Student: The target is an acyl carrier protein from Planctomycetota: MMADEIRQAVRTHLLEDVLAGEDPSNLTDDMPLRTSGIIDSMGVIRLTGFLEQRFGIRVEAHETGVENTDTVDAIVSFVESKAD

The starting nanobody, numbered sequentially along its chain, is: EVQLVESGGGLVQPGGSLRLSCAASGFTFSSSYMAWFRQAPGKEREFVAESNPYGSTNYGASVVGRFTMSRDDSKNTVYLQMNSLRAEDTAVYYCAAVVLTSPGRWVDYWGQGTLVTVSS

In silico complex, binder last:
């Protein structure tokens, strides 16, 4: 339930931001985002703002490294770890 | 109208220090993410520092331990204290803001930049 909502919201954000104009099927949940260069540092900051507002979580600046942000799967897991 | 105005750049000797300022207006500063980037001639723009609305900071690997970012919400201003400067720190330094412009939409704004030259 919560993971599906998080995944859908994260995917929508990415397809409206860094992947604007891309077919949704081109974004797979295990695709590297940071290490491939799809999301740069400003993109991570925008993603962080989105996650905090959308899910009411607080993200510390040191938590935005590749391990938490390199794939949709990683982002979903990170948000789950911060929620409740 | 969003404005970000950098100041404090200049010529400095290696090992020296400079403090950059960025005065912000036209948006809600206290809820915005503020950042510093730099770009040396012929190179890609490089992340330097970020300050989130909660006071947490993050730094690029090339500057960590030497640069300190701070923010003063009462003056809508961010600062970058640059110590132990090296020739490779020579760049145009840009202030950036990531601002909530509508529900779910964060937009980045950039200042005009201030030049820092580190040379003997």

All structures and binding effects here come from computation rather than measurement.

The first design changes N to G at position 58, in CDR2, where the asparagine rests against target A61. What happens?

Tutor: Predicted binding is essentially unchanged. Glycine only grazes A61, so that contact seems to contribute little. The starting design stays.

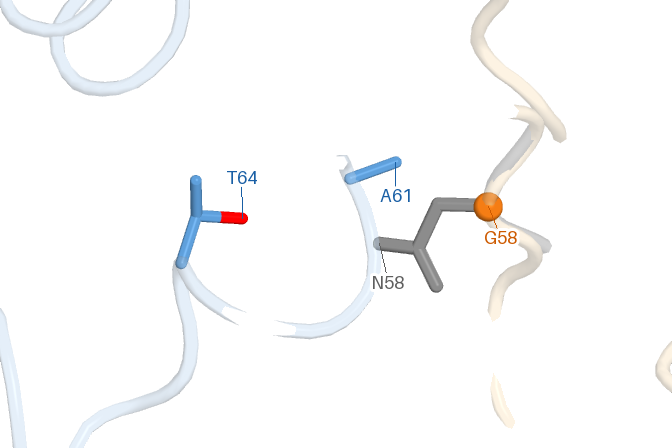
N to G at position 58 near target A61 and T64, with the old side chain gray, the new one orange and target residues blue. Throughout, dashed lines are the polar contacts of just the one model drawn; the discussion ignores those that don't recur across predictions.

Student: What about A to P at position 97? This CDR3 alanine just brushes target M42.

Tutor: That brings a large predicted loss, with no reliable binding pose. Proline restricts the backbone and lacks an amide hydrogen, which may distort the base of CDR3.

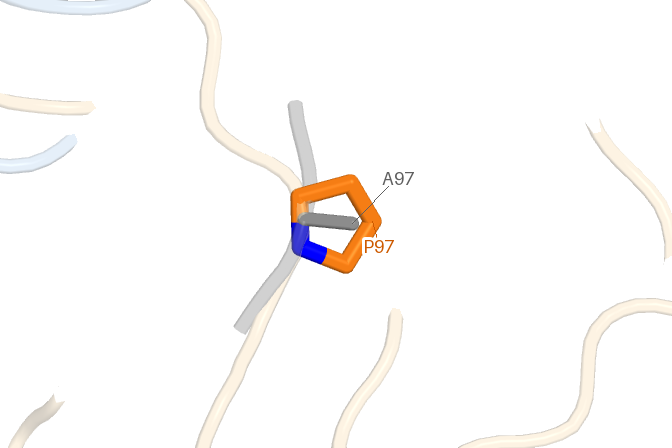
A to P at position 97, laid onto the earlier pose.

Student: And L to I at position 100, where the CDR3 leucine lies against target Q53?

Tutor: It ranks worse. Isoleucine hardly reaches Q53, perhaps because branching next to the backbone puts its bulk in the wrong place.

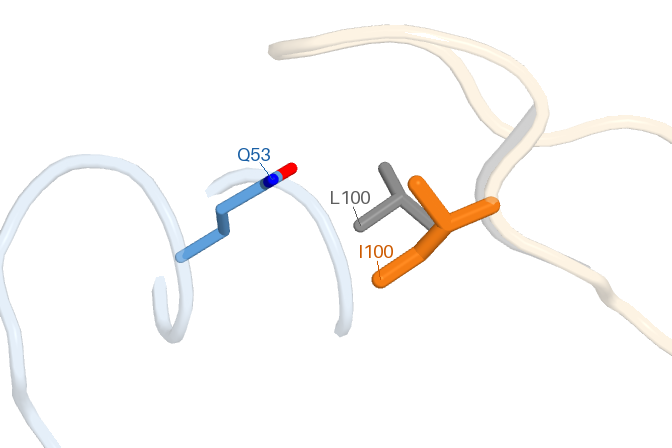
L to I at position 100, with target Q53.

Student: In CDR2, S56 hydrogen-bonds to the backbone of target A61. How does S to G at position 56 fare?

Tutor: It ranks about the same and is not kept. Glycine makes only faint contact with A61, so the hydrogen bond appears dispensable.

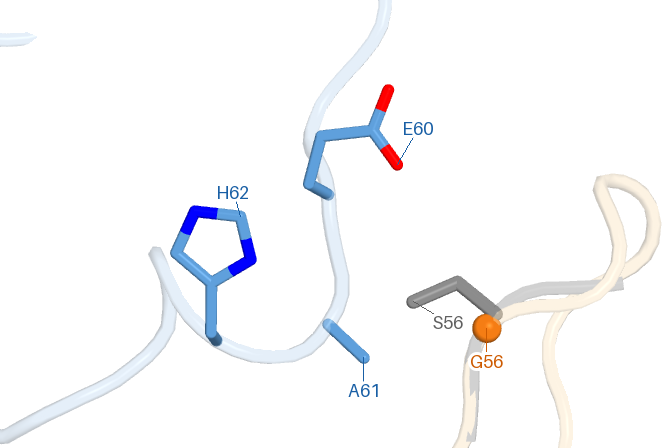
S to G at position 56, with target E60, A61 and H62.

Student: Next is P to S at position 103, a CDR3 proline that skims target Q53.

Tutor: This is predicted to boost binding and becomes the best design so far. Serine has no lasting target contact, but Q53 now hydrogen-bonds to binder W106 instead of the backbone of binder G104. Removing proline may let the loop settle differently.

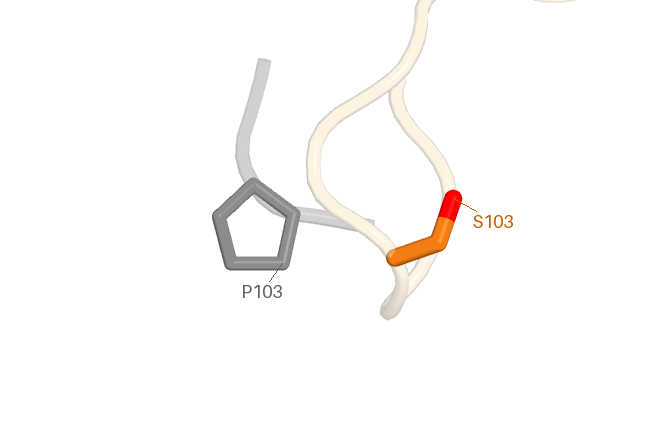
P to S at position 103, with the old binder laid onto the new pose.

Student: With S103 in place, what does Y to N at position 33 do? This CDR1 tyrosine covers target I45, T48 and G49 and hydrogen-bonds to target E52.

Tutor: The calculation strongly disfavors it and finds no dependable pose. Asparagine is probably too short and polar to cover that stretch of helix.

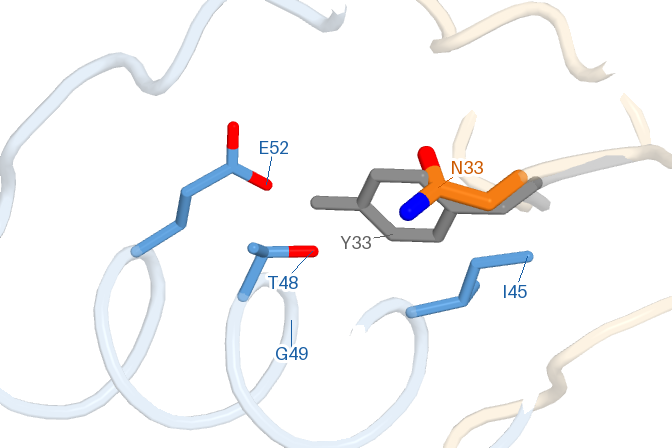
Y to N at position 33, with target I45, T48, G49 and E52.

Student: Suppose N to G at position 58 returns, now alongside S103, with the asparagine still against target A61?

Tutor: Again the ranking hardly moves, so N58 stays. The A61 contact fades, while binder Y54 gains a hydrogen bond to the backbone of target V59, without a net predicted benefit.

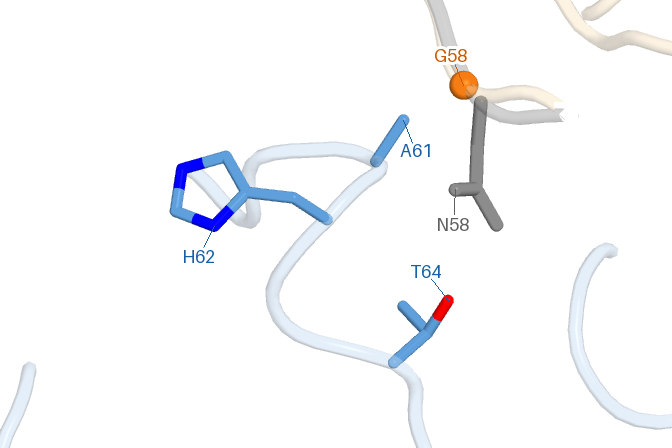
N to G at position 58, with target A61, H62 and T64.

Student: How about D to Y at position 108? This CDR3 aspartate touches target M42 and forms a salt bridge with target R46.

Tutor: It is predicted to diminish binding sharply, and no convincing pose emerges. Tyrosine removes the charge that pairs with R46, and its ring may also crowd the site.

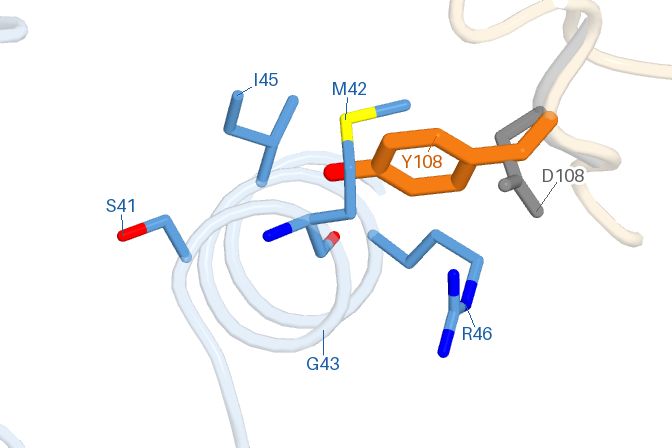
D to Y at position 108, laid onto the earlier pose, with target residues including M42 and R46.

Student: What of S to G at position 31, a CDR1 serine with no stable target contact?

Tutor: The calculation is indifferent. Glycine makes no stable contact either, and the serine is retained.

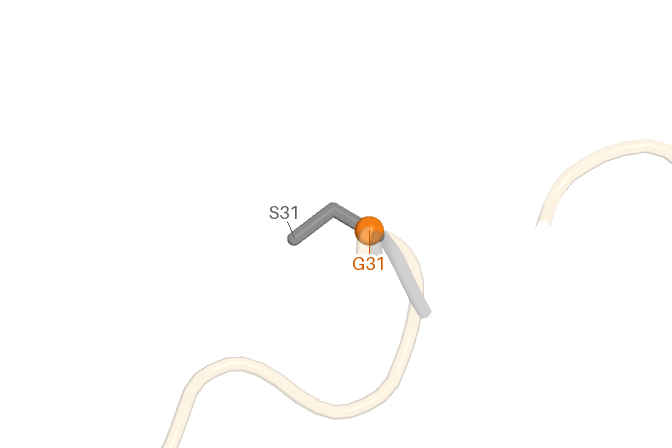
S to G at position 31.

Student: And A to I at position 97, the alanine at the edge of target M42?

Tutor: It ranks far worse, with no trustworthy pose. Contacts alone don't explain this. Since proline also brings a large predicted loss, the base of CDR3 may need a small residue to hold its shape.

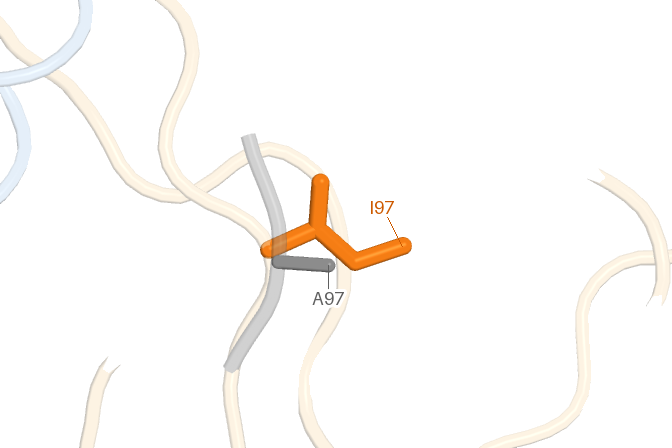
A to I at position 97, laid onto the earlier pose.

Student: Consider D to I at position 108, replacing the aspartate that meets target M42 and R46.

Tutor: The predicted loss is large, and the pose becomes uncertain. A hydrophobic side chain might seem suited to methionine, but isoleucine and tyrosine both give up the salt bridge, their likeliest shared drawback.

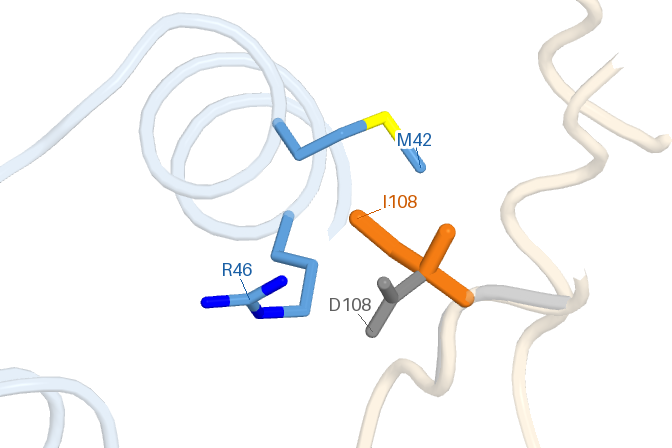
D to I at position 108, laid onto the earlier pose, with target M42 and R46.

Student: What does Y to H at position 33 do, given the tyrosine's contacts with target I45, T48, G49 and E52?

Tutor: This design is predicted to bind more weakly. Histidine keeps I45 and the E52 hydrogen bond but loses T48 and G49, and binder A96 slips off target M42. The order of tyrosine, histidine, then asparagine suggests that a broad ring matters.

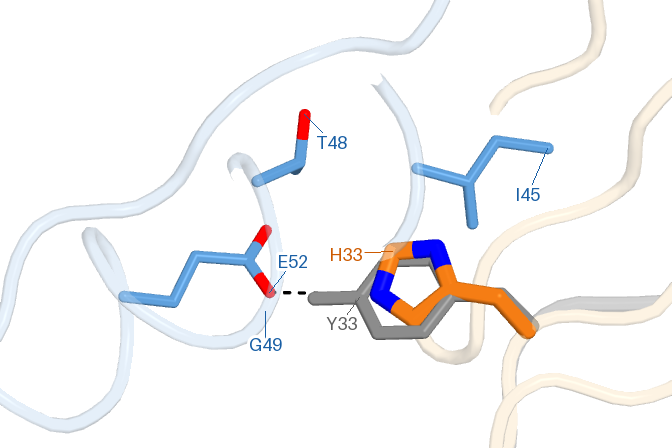
Y to H at position 33, with target I45, T48, G49 and E52.

Student: Then S to N at position 56? In the best design so far, the serine touches and hydrogen-bonds to target E60, and also bonds to the A61 backbone.

Tutor: The calculation disfavors it. Asparagine scarcely meets E60. Binder Y33 also loses target T48, binder N52 its bond to the target V59 backbone, and binder A96 its contact with target M42. Because glycine is tolerated, extra bulk is a likelier cause than the missing hydroxyl.

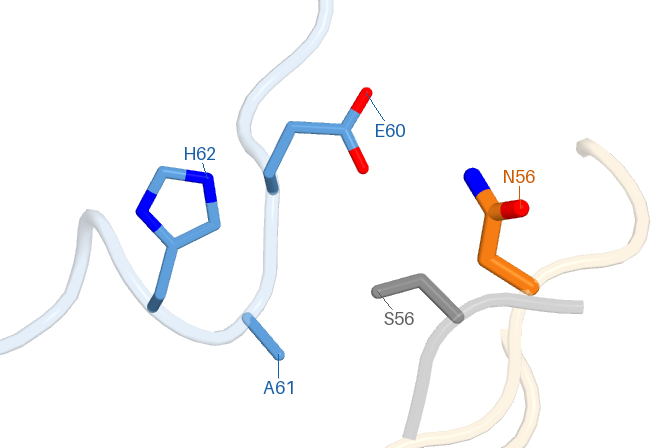
S to N at position 56, with target E60, A61 and H62.

Student: Now take V to I at position 99, a CDR3 valine that makes no persistent target contact.

Tutor: It gives a predicted gain and joins S103 in the best design so far. Isoleucine makes no persistent contact either, and binder A96 loses target M42, so the contacts don't explain it. Better packing within the nanobody is one possibility.

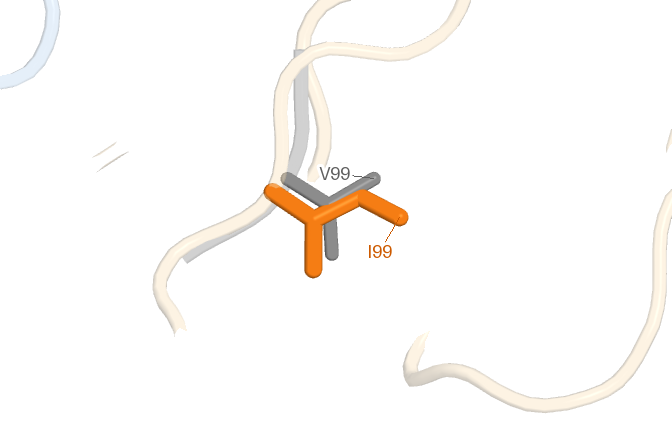
V to I at position 99.

Student: How does N to L at position 52 compare? Here the CDR2 asparagine only lightly touches target V59, E60 and A61.

Tutor: It ranks worse. Leucine nestles against A61, but binder W106 trades its hydrogen bonds to target Q53 and the target G49 backbone for simple contact with Q53. The hydrophobic replacement may shift how the whole nanobody sits.

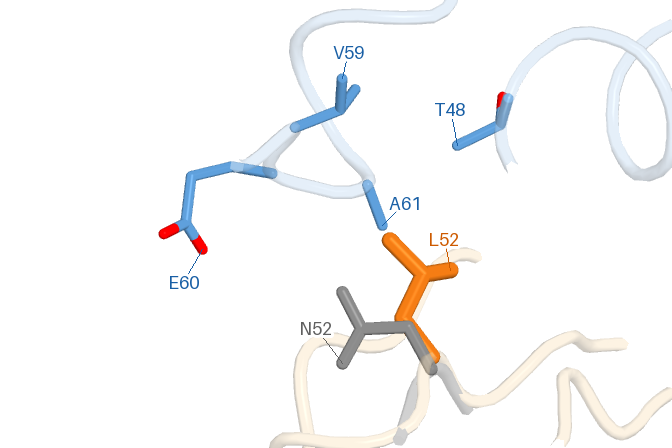
N to L at position 52, with target T48, V59, E60 and A61.

Student: And L to F at position 100, the leucine beside target Q53?

Tutor: There is no real predicted change, so leucine stays. Phenylalanine preserves the Q53 contact that isoleucine mostly loses, suggesting that reach matters more than aromaticity.

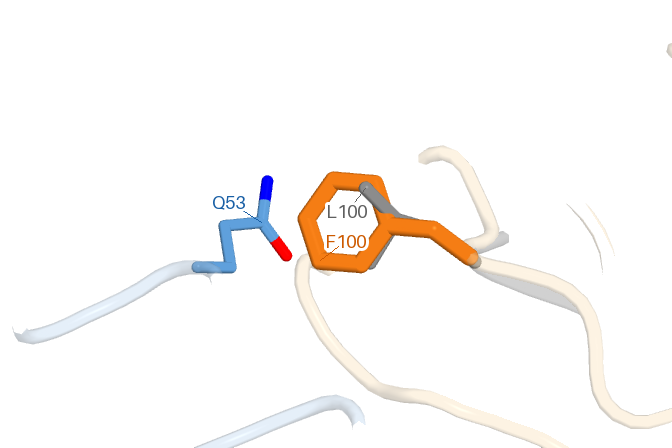
L to F at position 100, with target Q53.

Student: What about W to E at position 106? This CDR3 tryptophan lies across target R46, G49 and F50, hydrogen-bonding to Q53 and the G49 backbone.

Tutor: Binding is predicted to be far weaker, with no credible pose. Glutamate could in principle pair with R46, but it probably cannot replace the indole's broad surface or hydrogen-bond donor.

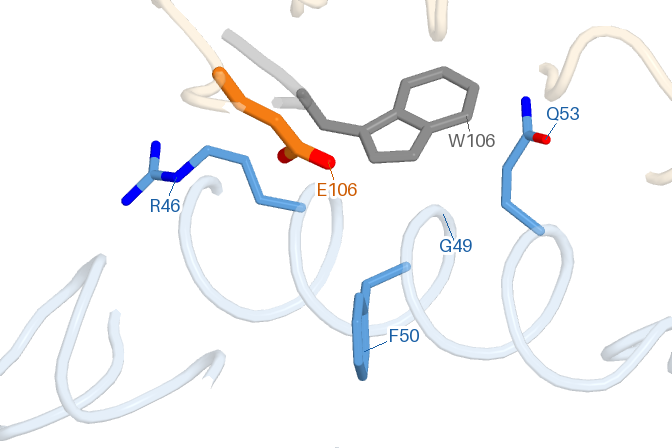
W to E at position 106, with target R46, G49, F50 and Q53.

Student: Next comes Y to R at position 54. This CDR2 tyrosine contacts target E52 and R58, and hydrogen-bonds to E52 and the V59 backbone.

Tutor: The calculation strongly favors it, making this the best design so far. Arginine forms a salt bridge with E52 while keeping the R58 contact and V59 bond, and binder E50 now reaches target A61. The new charge pair seems to outweigh any repulsion from target R58.

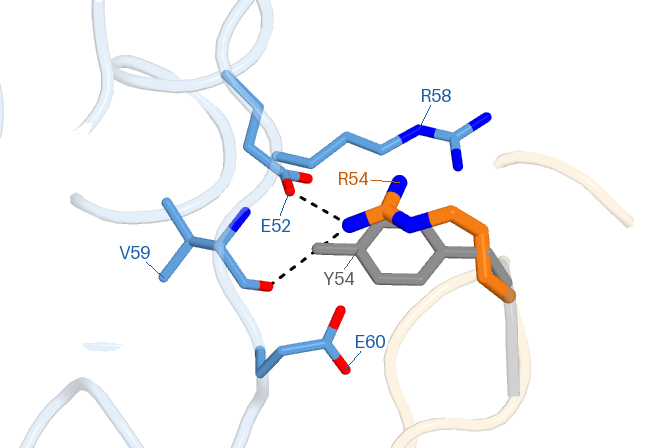
Y to R at position 54, with target E52, R58, V59 and E60.

Student: And V to L at position 98, where the CDR3 valine sits among target M42, I45 and R46?

Tutor: It ranks much worse. Leucine keeps I45 and R46 but loses M42. Binder Y33 stops packing against target E52, binder W106 leaves target R46, and binder R105 loses its bond to the target E16 backbone. The longer side chain probably disturbs a snug fit.

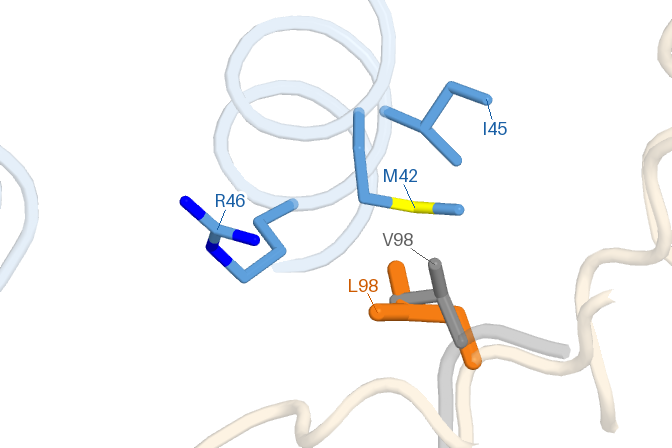
V to L at position 98, with target M42, I45 and R46.

Student: Which design is best overall?

Tutor: The one combining P to S at position 103, V to I at position 99 and Y to R at position 54. It ranks far better than the start, with a confidently predicted interface.

Its sequence is: EVQLVESGGGLVQPGGSLRLSCAASGFTFSSSYMAWFRQAPGKEREFVAESNPRGSTNYGASVVGRFTMSRDDSKNTVYLQMNSLRAEDTAVYYCAAVILTSSGRWVDYWGQGTLVTVSS

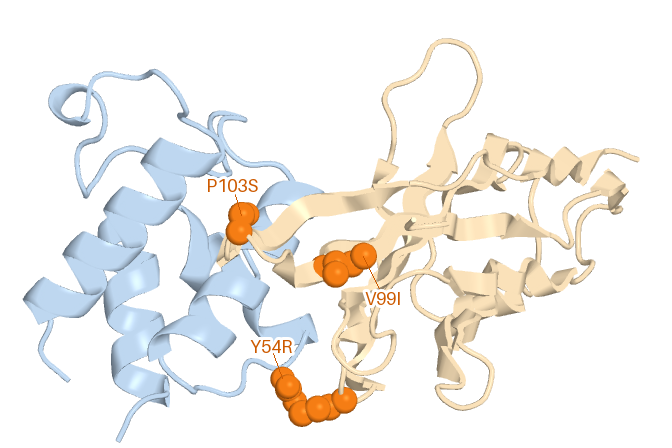
The final complex, with the target pale blue, the binder pale orange and the changed side chains as orange spheres.

Student: So what does this target want from a binder?

Tutor: The predictions favor close coverage of the target helix from S41 to Q53, using the binder's large aromatic Y33 and W106, compact V98, and leucine or phenylalanine at position 100. Binder framework residues F37, F47 and W110 also cover target S41 and M42, though no mutation tests them.

They favor matched charges too: binder D108 against target R46, and binder R54 against target E52. Binder R105 also pairs with target E16, an untested contact. Within CDR3, S103 and I99 are favored, apparently for indirect reasons.

On the binder, the calculation argues against shrinking Y33 or W106, putting bulky neutral residues at 108, enlarging A97, V98 or S56, and placing leucine at 52 or isoleucine at 100. Whether any of these designs really binds remains unknown.